The target was the bacterial UPF0237 protein A2008_03890.

Target sequence: MDGQDRVVVCVIGVNRVGIVSKVSTVVSELNASILDISQTLIGDLFSMIMIIDVAKSNLEFKFLREKLETAGNEMGVKAIVLHENTFRYMHRV

Starting nanobody, numbered sequentially along the chain: DVQLVESGGGLVQPGGSLRLSCAASGDTSSINRMGWYRQAPGKQRELVATIFRKGVTVYADSVKGRFTISRDNAKNTVYLQMNSLRPEDTAVYYCNAYATSESRGGQNYWGQGTLVTVSS

Co-folded model of the target and the binder:
């Protein structure tokens, strides 16, 4: 009934050019949509939270997570990917 | 509607190779991704590989480095090159397409399946 598929992507690591672009590109390539994004710098530490709608990807969560985690690794940062069910009461950002 | 016709299955020895093909017809412009699932006796159907409209590929861990999915857009056809085959790869392989339209939303389409048997 509440069939929305939302995923939270948390990215943290030493800031470098292209982190947001790389993650956003992978999201687009997986046929997913960015619903909201918040990012900040604390010194040279980059932090980002991205909410994405993955309904049109129609891909099991584990594969979507692996793609996004790999994108983080390629940029030298950690991407933590959580399904909406883990953050149901926090899905409004 | 989308129709899927697959081919290329068969019997092969361990270490061998096969190439599966799946041709799509009908409303092919609505397809978001195409790929392959497989089902072995007594197991649930599992993703093998899929390719999205923009070209990104996704593989199951069990086949990474051995299988390659590719697409010929002119023929609306996807291929699965299966190398270094193992007995554990024995299954019925199904072509799959996920397509969306305004009138139907998202739908999965399936081929009839092609048997791949890896046995010495």
């Amino acid at each position: 009934m509440d069939g929305q598929d939302r995923v939270v992507v948390c990215v943290i690591g030493v800031n470098r050019v292209g982190i947001v672009s790389k993650v956003s590109t992978v999201v687009s390539e997986l046929n997913a949509s960015i619903l909201d994004i918040s990012q900040t710098l604390i010194g040279d530490l980059f932090s980002m939270i991205m909410i994405i709608d993955v309904a049109k990807s129609n891909l099991e969560f584990k594969f979507l997570r692996e793609k996004l985690e790999t994108a983080g690794n390629e940029m030298g940062v950690k991407a933590i990917v959580l399904h909406e069910n883990t953050f149901r009461y926090m899905h409004r950002v | 509607d989308v129709q899927l016709v697959e081919s290329g299955g068969g019997l092969v020895q361990p270490g061998g190779s096969l190439r599966l093909s799946c041709a799509a017809s009908g409303d092919t412009s609505s397809i978001n991704r195409m790929g392959w699932y497989r089902q072995a006796p007594g197991k649930q159907r599992e993703l093998v590989a899929t390719i999205f409209r923009k070209g990104v590929t996704v593989y199951a861990d069990s086949v990474k480095g051995r299988f390659t999915i590719s697409r010929d857009n002119a023929k609306n056809t996807v291929y699965l090159q299966m190398n270094s085959l193992r007995p554990e790869d024995t299954a019925v392989y199904y072509c799959n397409a996920y397509a969306t339209s305004e009138s139907r939303g998202g739908q999965n389409y399936w081929g009839q399946g092609t048997l791949v048997t890896v046995s010495s």

The structures and effects described here were predicted by computation and have not been tested in the laboratory.

The first mutant changed threonine 50 to tyrosine in the nanobody's CDR2, where the threonine only grazed target Leu59. Predicted affinity decreased sharply, and no reliable binding mode was found. There was probably too little room for an aromatic ring at this position.

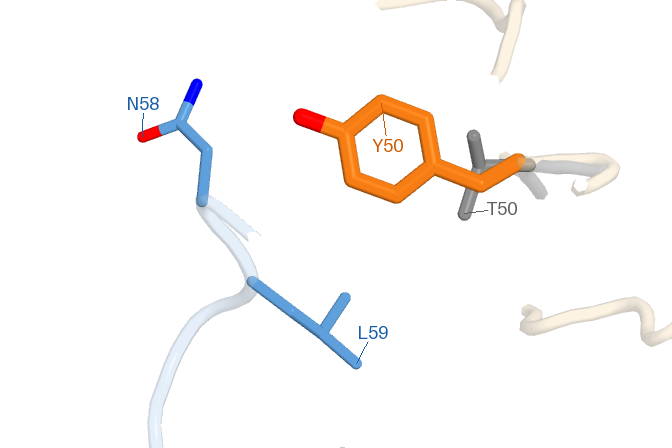
Threonine 50 to tyrosine near target Asn58 and Leu59, with the old side chain in gray, the new one in orange and target residues in blue. In every panel, a dashed line is a polar contact in that particular model; some don't hold up in repeat predictions, and the text doesn't count them.

The next mutant combined three CDR2 changes: valine 56, threonine 57 and valine 58, each to isoleucine. Val56 had rested on target Glu29, the backbone of Thr57 had hydrogen-bonded to target Lys67, and Val58 had packed against target Leu59 and Phe63. The mutant came out far behind in the prediction, without a dependable pose. The added bulk may have crowded the strand, but no single change could be blamed.

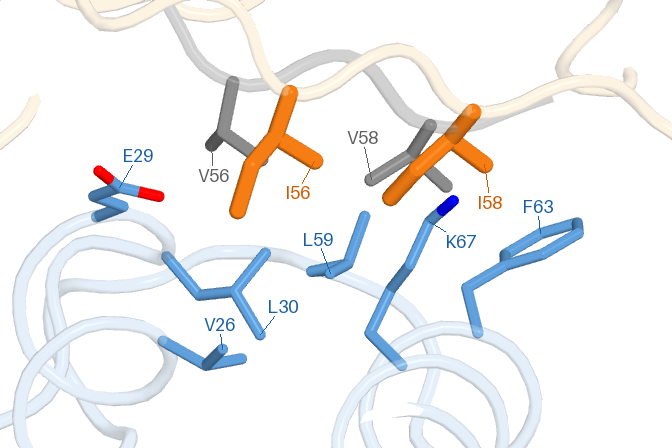
Valines 56 and 58 to isoleucine, with target Glu29, Leu30, Leu59, Phe63 and Lys67.

Valine 56 to leucine was then tried alone, at the same contact with target Glu29. Predicted affinity increased, and this mutant became the parent sequence. The leucine kept that contact and also reached target Leu30 and Lys67. Being longer and branched farther from the backbone, it probably fitted better against the nonpolar parts of these helical residues.

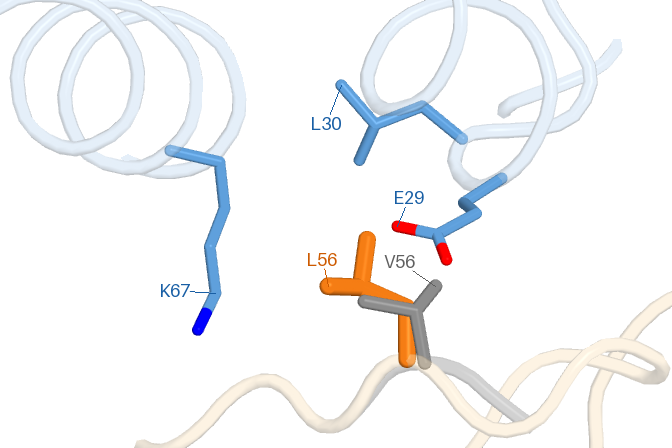
Valine 56 to leucine, with target Glu29, Leu30 and Lys67.

In CDR3, tyrosine 98 to threonine replaced a ring that lay against target Lys56 and Asn58. The change was predicted to be highly damaging. Threonine barely reached Asn58, and the binder's Arg33 lost a hydrogen bond to that residue, although its Arg104 gained contact with target Ala55. The ring had apparently both covered this target loop and supported the neighboring polar contact.

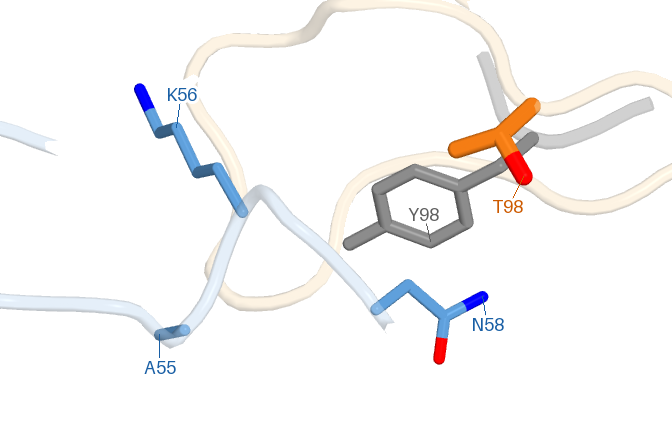
Tyrosine 98 to threonine, with target Ala55, Lys56 and Asn58.

Phenylalanine 52 to tryptophan altered a CDR2 residue nestled among target Leu30, Asn31, Ser57 and Leu59. Predicted affinity fell steeply, and the complex could not be modelled with confidence. The larger indole probably did not fit the space that held the phenyl ring.

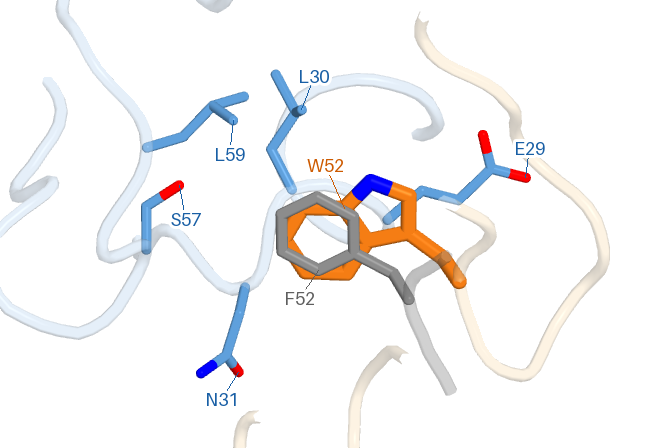
Phenylalanine 52 to tryptophan, with target Leu30, Asn31, Ser57 and Leu59.

Another mutant joined phenylalanine 52 to serine, valine 58 to isoleucine and asparagine 108 to alanine. Phe52 and Val58 had both packed on target Leu59 and nearby residues, while Asn108 in CDR3 had hydrogen-bonded to target Asn58. The combination came out far behind in the prediction. Ser52 exchanged the ring's packing for a hydrogen bond to target Glu29, Ile58 added contact with target Lys67, and Ala108 scarcely touched Asn58. Elsewhere, the binder's Arg33 and Tyr98 made new contacts, but hydrogen bonds from Arg33 to target Asn58 and from Lys54 to target Ser28 were lost. Removal of the ring was a plausible cause, though it was not tested separately.

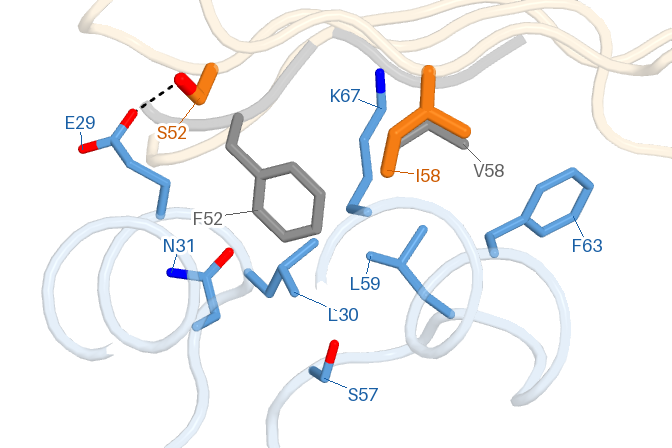
Phenylalanine 52 to serine and valine 58 to isoleucine, with target Glu29, Leu30, Leu59, Phe63 and Lys67.

Threonine 57 to lysine, tyrosine 98 to histidine and threonine 100 to serine were introduced together. Thr57 had bonded through its backbone to target Lys67, Tyr98 had covered target Lys56 and Asn58, and Thr100 had made no lasting contact. The set was predicted to be advantageous, and all three changes entered the parent sequence. Lys57 preserved the backbone bond, Ser100 stayed clear of the target, and the binder's Arg104 gained a salt bridge to target Asp53. His98 kept the packing that threonine had lost, suggesting that a flat ring suited this site, but the gain could not be assigned to any one change.

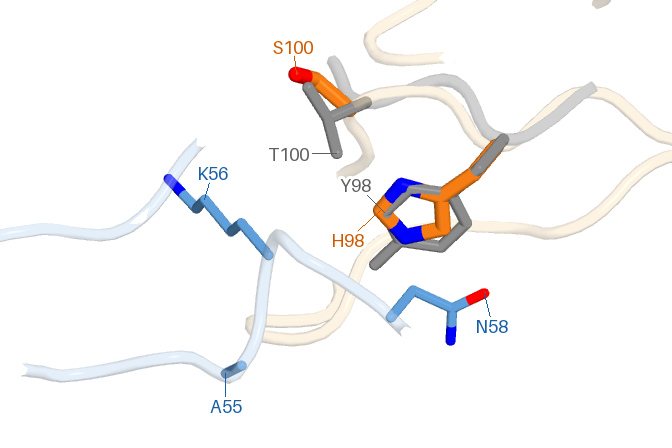
Tyrosine 98 to histidine and threonine 100 to serine, with target Ala55, Lys56 and Asn58.

The following mutant carried arginine 33 to serine, phenylalanine 52 to valine and lysine 54 to glutamine. Arg33 in CDR1 had hydrogen-bonded to target Asn58 and the backbone of Ser57 and Asn58. Phe52 had sat against target Leu30 and Leu59, and Lys54 had bonded to target Ser28 while leaning on Glu29. Predicted affinity decreased greatly, and no credible pose emerged. Polar and nonpolar anchors had been altered at once, so their contributions could not be separated.

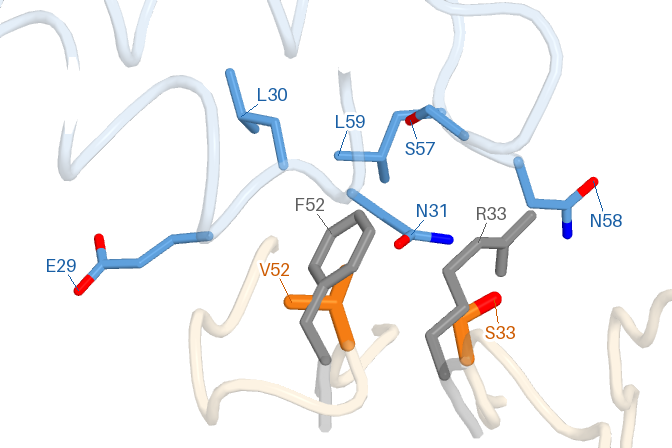
Arginine 33 to serine and phenylalanine 52 to valine, with target Leu30, Asn31, Ser57, Asn58 and Leu59.

Arginine 33 to leucine changed only the residue that bonded to target Ser57 and Asn58. It was predicted to be severely damaging and left the binding mode uncertain. A hydrocarbon side chain cannot donate hydrogen bonds, which probably left the target loop without its partner.

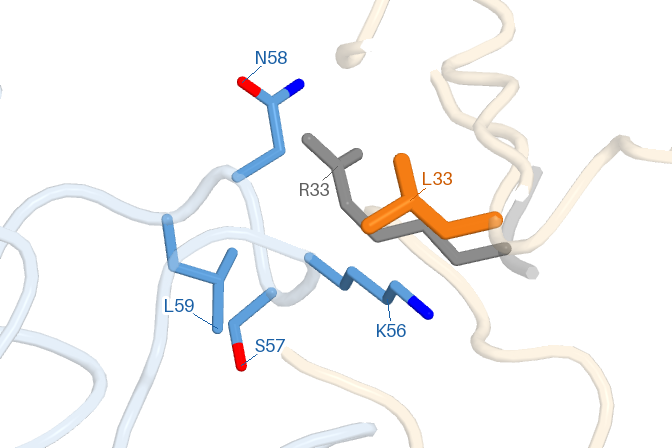
Arginine 33 to leucine, with target Lys56, Ser57, Asn58 and Leu59.

Arginine 33 to aspartate reversed the charge facing the same loop. This mutant came out far behind in the prediction, also without a reliable pose. Aspartate is short and accepts hydrogen bonds, so it was presumably a poor match for the target's carbonyl oxygens.

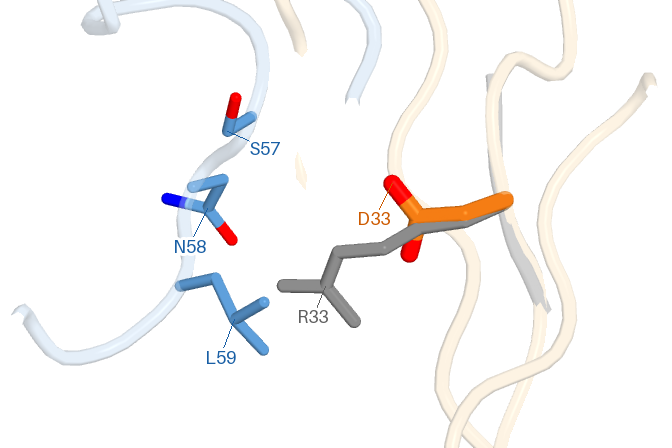
Arginine 33 to aspartate, laid onto the parent's pose, with target Ser57, Asn58 and Leu59.

Tyrosine 59 to phenylalanine removed a hydroxyl from a CDR2 residue that only brushed target Phe63. The change was predicted to be tolerated, with about the same affinity, and was not kept. The new ring remained peripheral, and the binder's Val58 lost its packing on target Leu59. The hydroxyl seemed to contribute little.

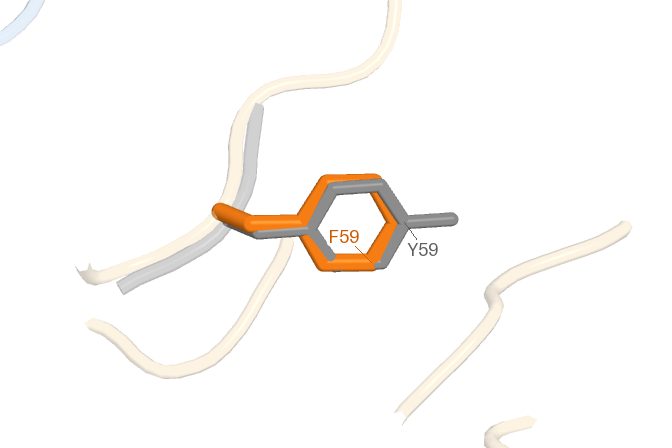
Tyrosine 59 to phenylalanine, with no target residue close enough to be drawn.

Phenylalanine 52 to tyrosine was combined with arginine 104 to glycine and asparagine 108 to leucine. The old residues had, respectively, packed around target Leu30 and Leu59, paired with target Asp53 and hydrogen-bonded to target Asn58. A large decrease in affinity was predicted, with no trustworthy pose. Burial of the new hydroxyl, loss of the CDR3 polar contacts, or both could have been responsible.

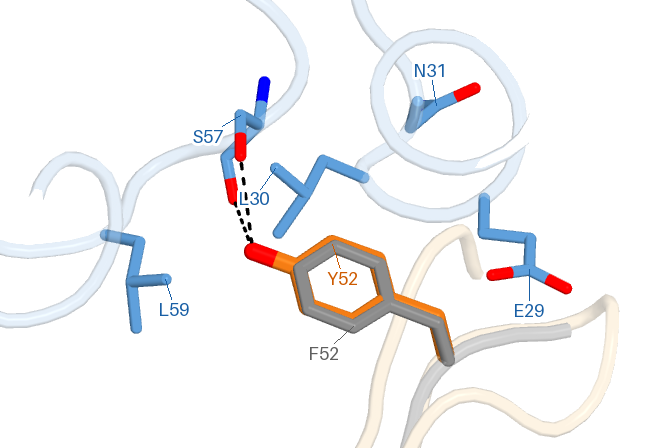
Phenylalanine 52 to tyrosine, with target Glu29, Leu30, Asn31, Ser57 and Leu59.

Arginine 33 to lysine revisited the contact with target Ser57 and Asn58. The mutant came out ahead in the prediction and became the parent sequence. Lysine packed on Asn58 and bonded to both its side chain and its backbone, though no longer to Ser57. The binder's Arg104 gained contact with target Ala55, while its Asn108 lost the bond to Asn58. Unlike leucine or aspartate, lysine remained a long, positive hydrogen-bond donor, which probably preserved the anchor. The contacts did not clearly explain its advantage over arginine.

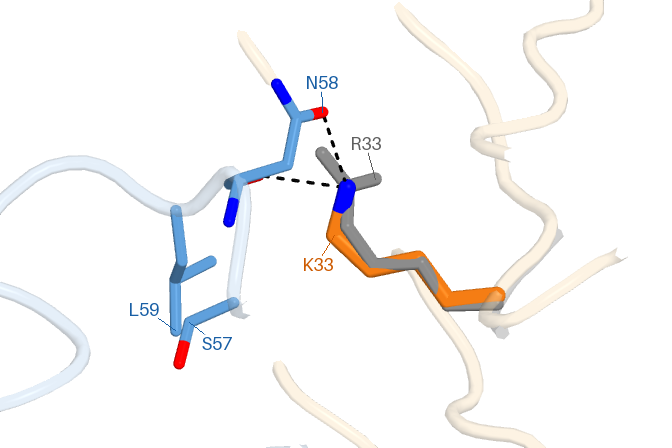
Arginine 33 to lysine, with target Ser57, Asn58 and Leu59.

Asparagine 96 to aspartate placed a charge at a CDR3 position that lightly touched target Asn58. Predicted affinity decreased. Asp96 made no steady target contact, and the binder's Arg104 lost its packing on target Ala55 and the salt bridges it had made in the parent with target Asp5 and Asp53. The new negative charge may have disturbed the arrangement of CDR3.

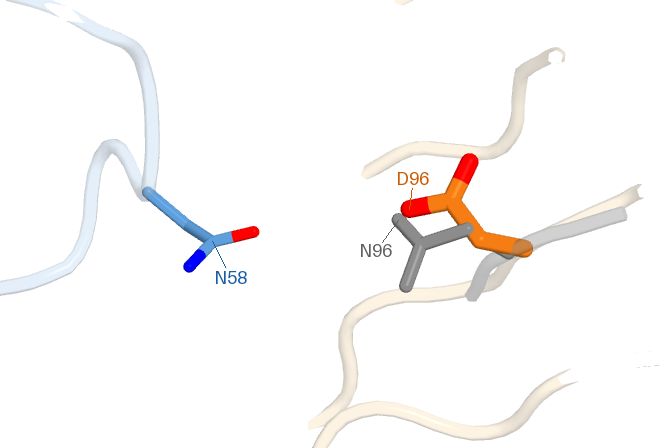
Asparagine 96 to aspartate, with target Asn58.

Lysine 33 to isoleucine replaced the side chain that bonded to target Asn58. The change was predicted to be very damaging. The nanobody adopted a different pose, with Ile33 against target Glu29, Leu30 and Lys67. As with leucine, the lack of a donor at this position probably undermined the original binding mode.

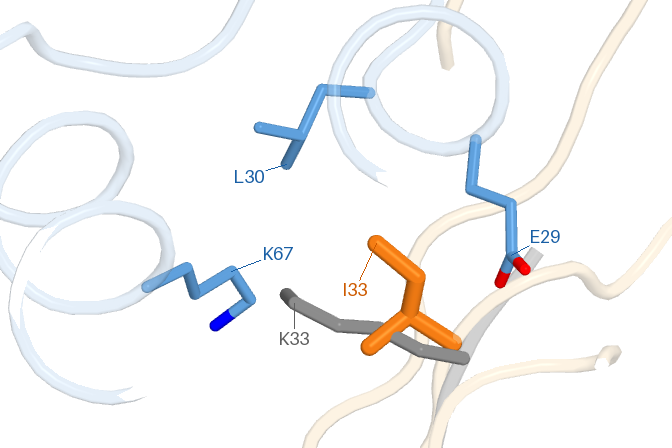
Lysine 33 to isoleucine, with the parent laid onto the new pose beside target Glu29, Leu30 and Lys67.

A further mutant contained threonine 50 to isoleucine, leucine 56 to methionine and arginine 104 to glutamine. Thr50 had grazed target Leu59, and Leu56 had packed on target Glu29, Leu30 and Lys67. Arg104 had paired with target Asp5 and Asp53, touched Ala55 and bonded through its backbone to Lys56. The mutant came out far behind in the prediction. Ile50 and Met56 kept their predecessors' contacts, but Gln104 made no stable ones, and the binder's His98 lost its packing on target Lys56. This pointed to the missing positive charge, without isolating it.

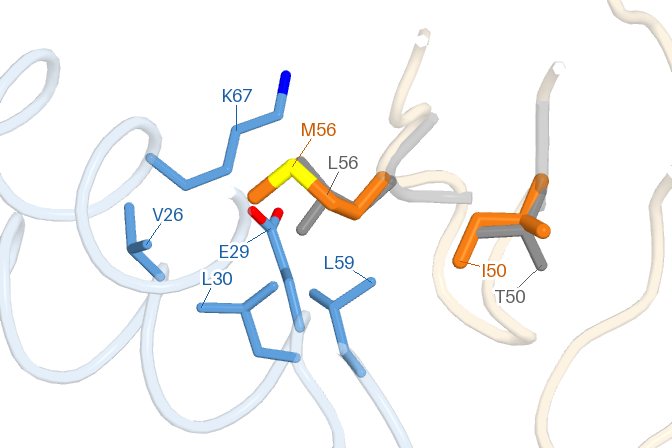
Threonine 50 to isoleucine and leucine 56 to methionine, with target Glu29, Leu30, Leu59 and Lys67.

Asparagine 32 to serine, leucine 56 to glutamate and asparagine 108 to alanine were made together. Asn32 in CDR1 had rested on target Asn31, Leu56 had lain against target Glu29, Leu30 and Lys67, and Asn108 had by now only skimmed target Asn58. Predicted affinity dropped sharply, and no confident structure was obtained. A carboxylate beside Glu29 and the nonpolar Leu30 was a likely liability, although the other changes may have contributed.

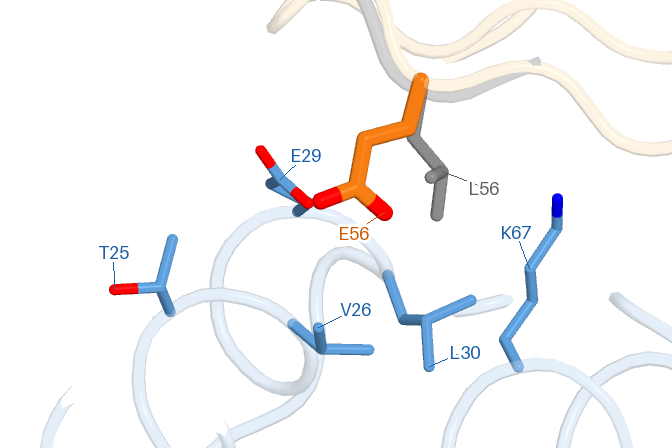
Leucine 56 to glutamate, laid onto the parent's pose, with target Glu29, Leu30 and Lys67.

Asparagine 32 to threonine changed only the residue resting on target Asn31. The mutant came out behind in the prediction. Threonine barely met target Asn31 and Lys56, the binder's His98 lost its packing on Lys56, and Arg104 lost its salt bridges to target Asp5 and Asp53. Branching near the backbone may have shifted CDR1 and the adjacent CDR3.

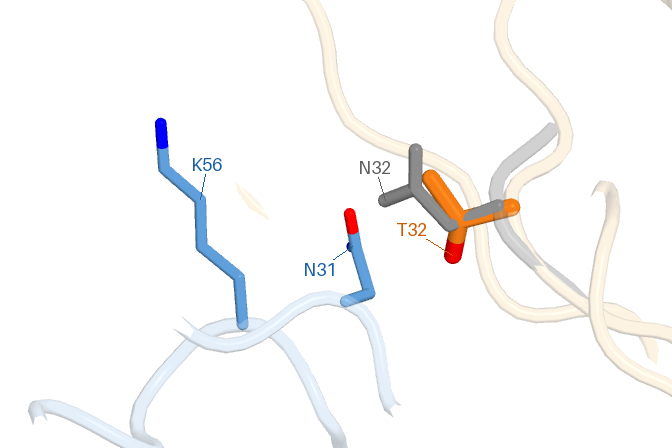
Asparagine 32 to threonine, with target Asn31 and Lys56.

The best design was therefore the parent sequence carrying arginine 33 to lysine, valine 56 to leucine, threonine 57 to lysine, tyrosine 98 to histidine and threonine 100 to serine. It came out far ahead of the starting nanobody in the prediction, with a confidently modelled interface.

Final sequence: DVQLVESGGGLVQPGGSLRLSCAASGDTSSINKMGWYRQAPGKQRELVATIFRKGLKVYADSVKGRFTISRDNAKNTVYLQMNSLRPEDTAVYYCNAHASSESRGGQNYWGQGTLVTVSS

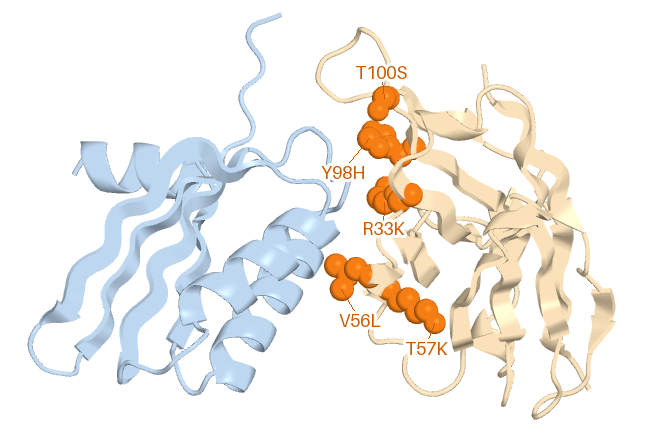
The final complex, with the target in pale blue, the binder in pale orange and the side chains that differ from the start as orange spheres.

The predictions favored a binder that met the target's nonpolar patch with closely sized side chains: phenylalanine at 52 against target Leu30 and Leu59, and leucine at 56 against target Glu29, Leu30 and Lys67. The binder's Val58 and framework Leu47 covered target Phe63, and its Lys54 bonded to target Ser28. For the target's Lys56 to Asn58 loop, the predictions favored a long, positive donor at binder position 33, preferably lysine, and a ring at 98. The better designs also paired the binder's Arg104 with target Asp5 and Asp53, contacts that depended on keeping asparagine at 32 and 96. The changes to avoid were tyrosine at 50, tryptophan at 52, nonpolar or acidic residues at 33, and threonine at 98. On the weaker evidence of combined changes, the predictions also argued against shrinking residue 52, placing an acid at 56 or removing the charge at 104.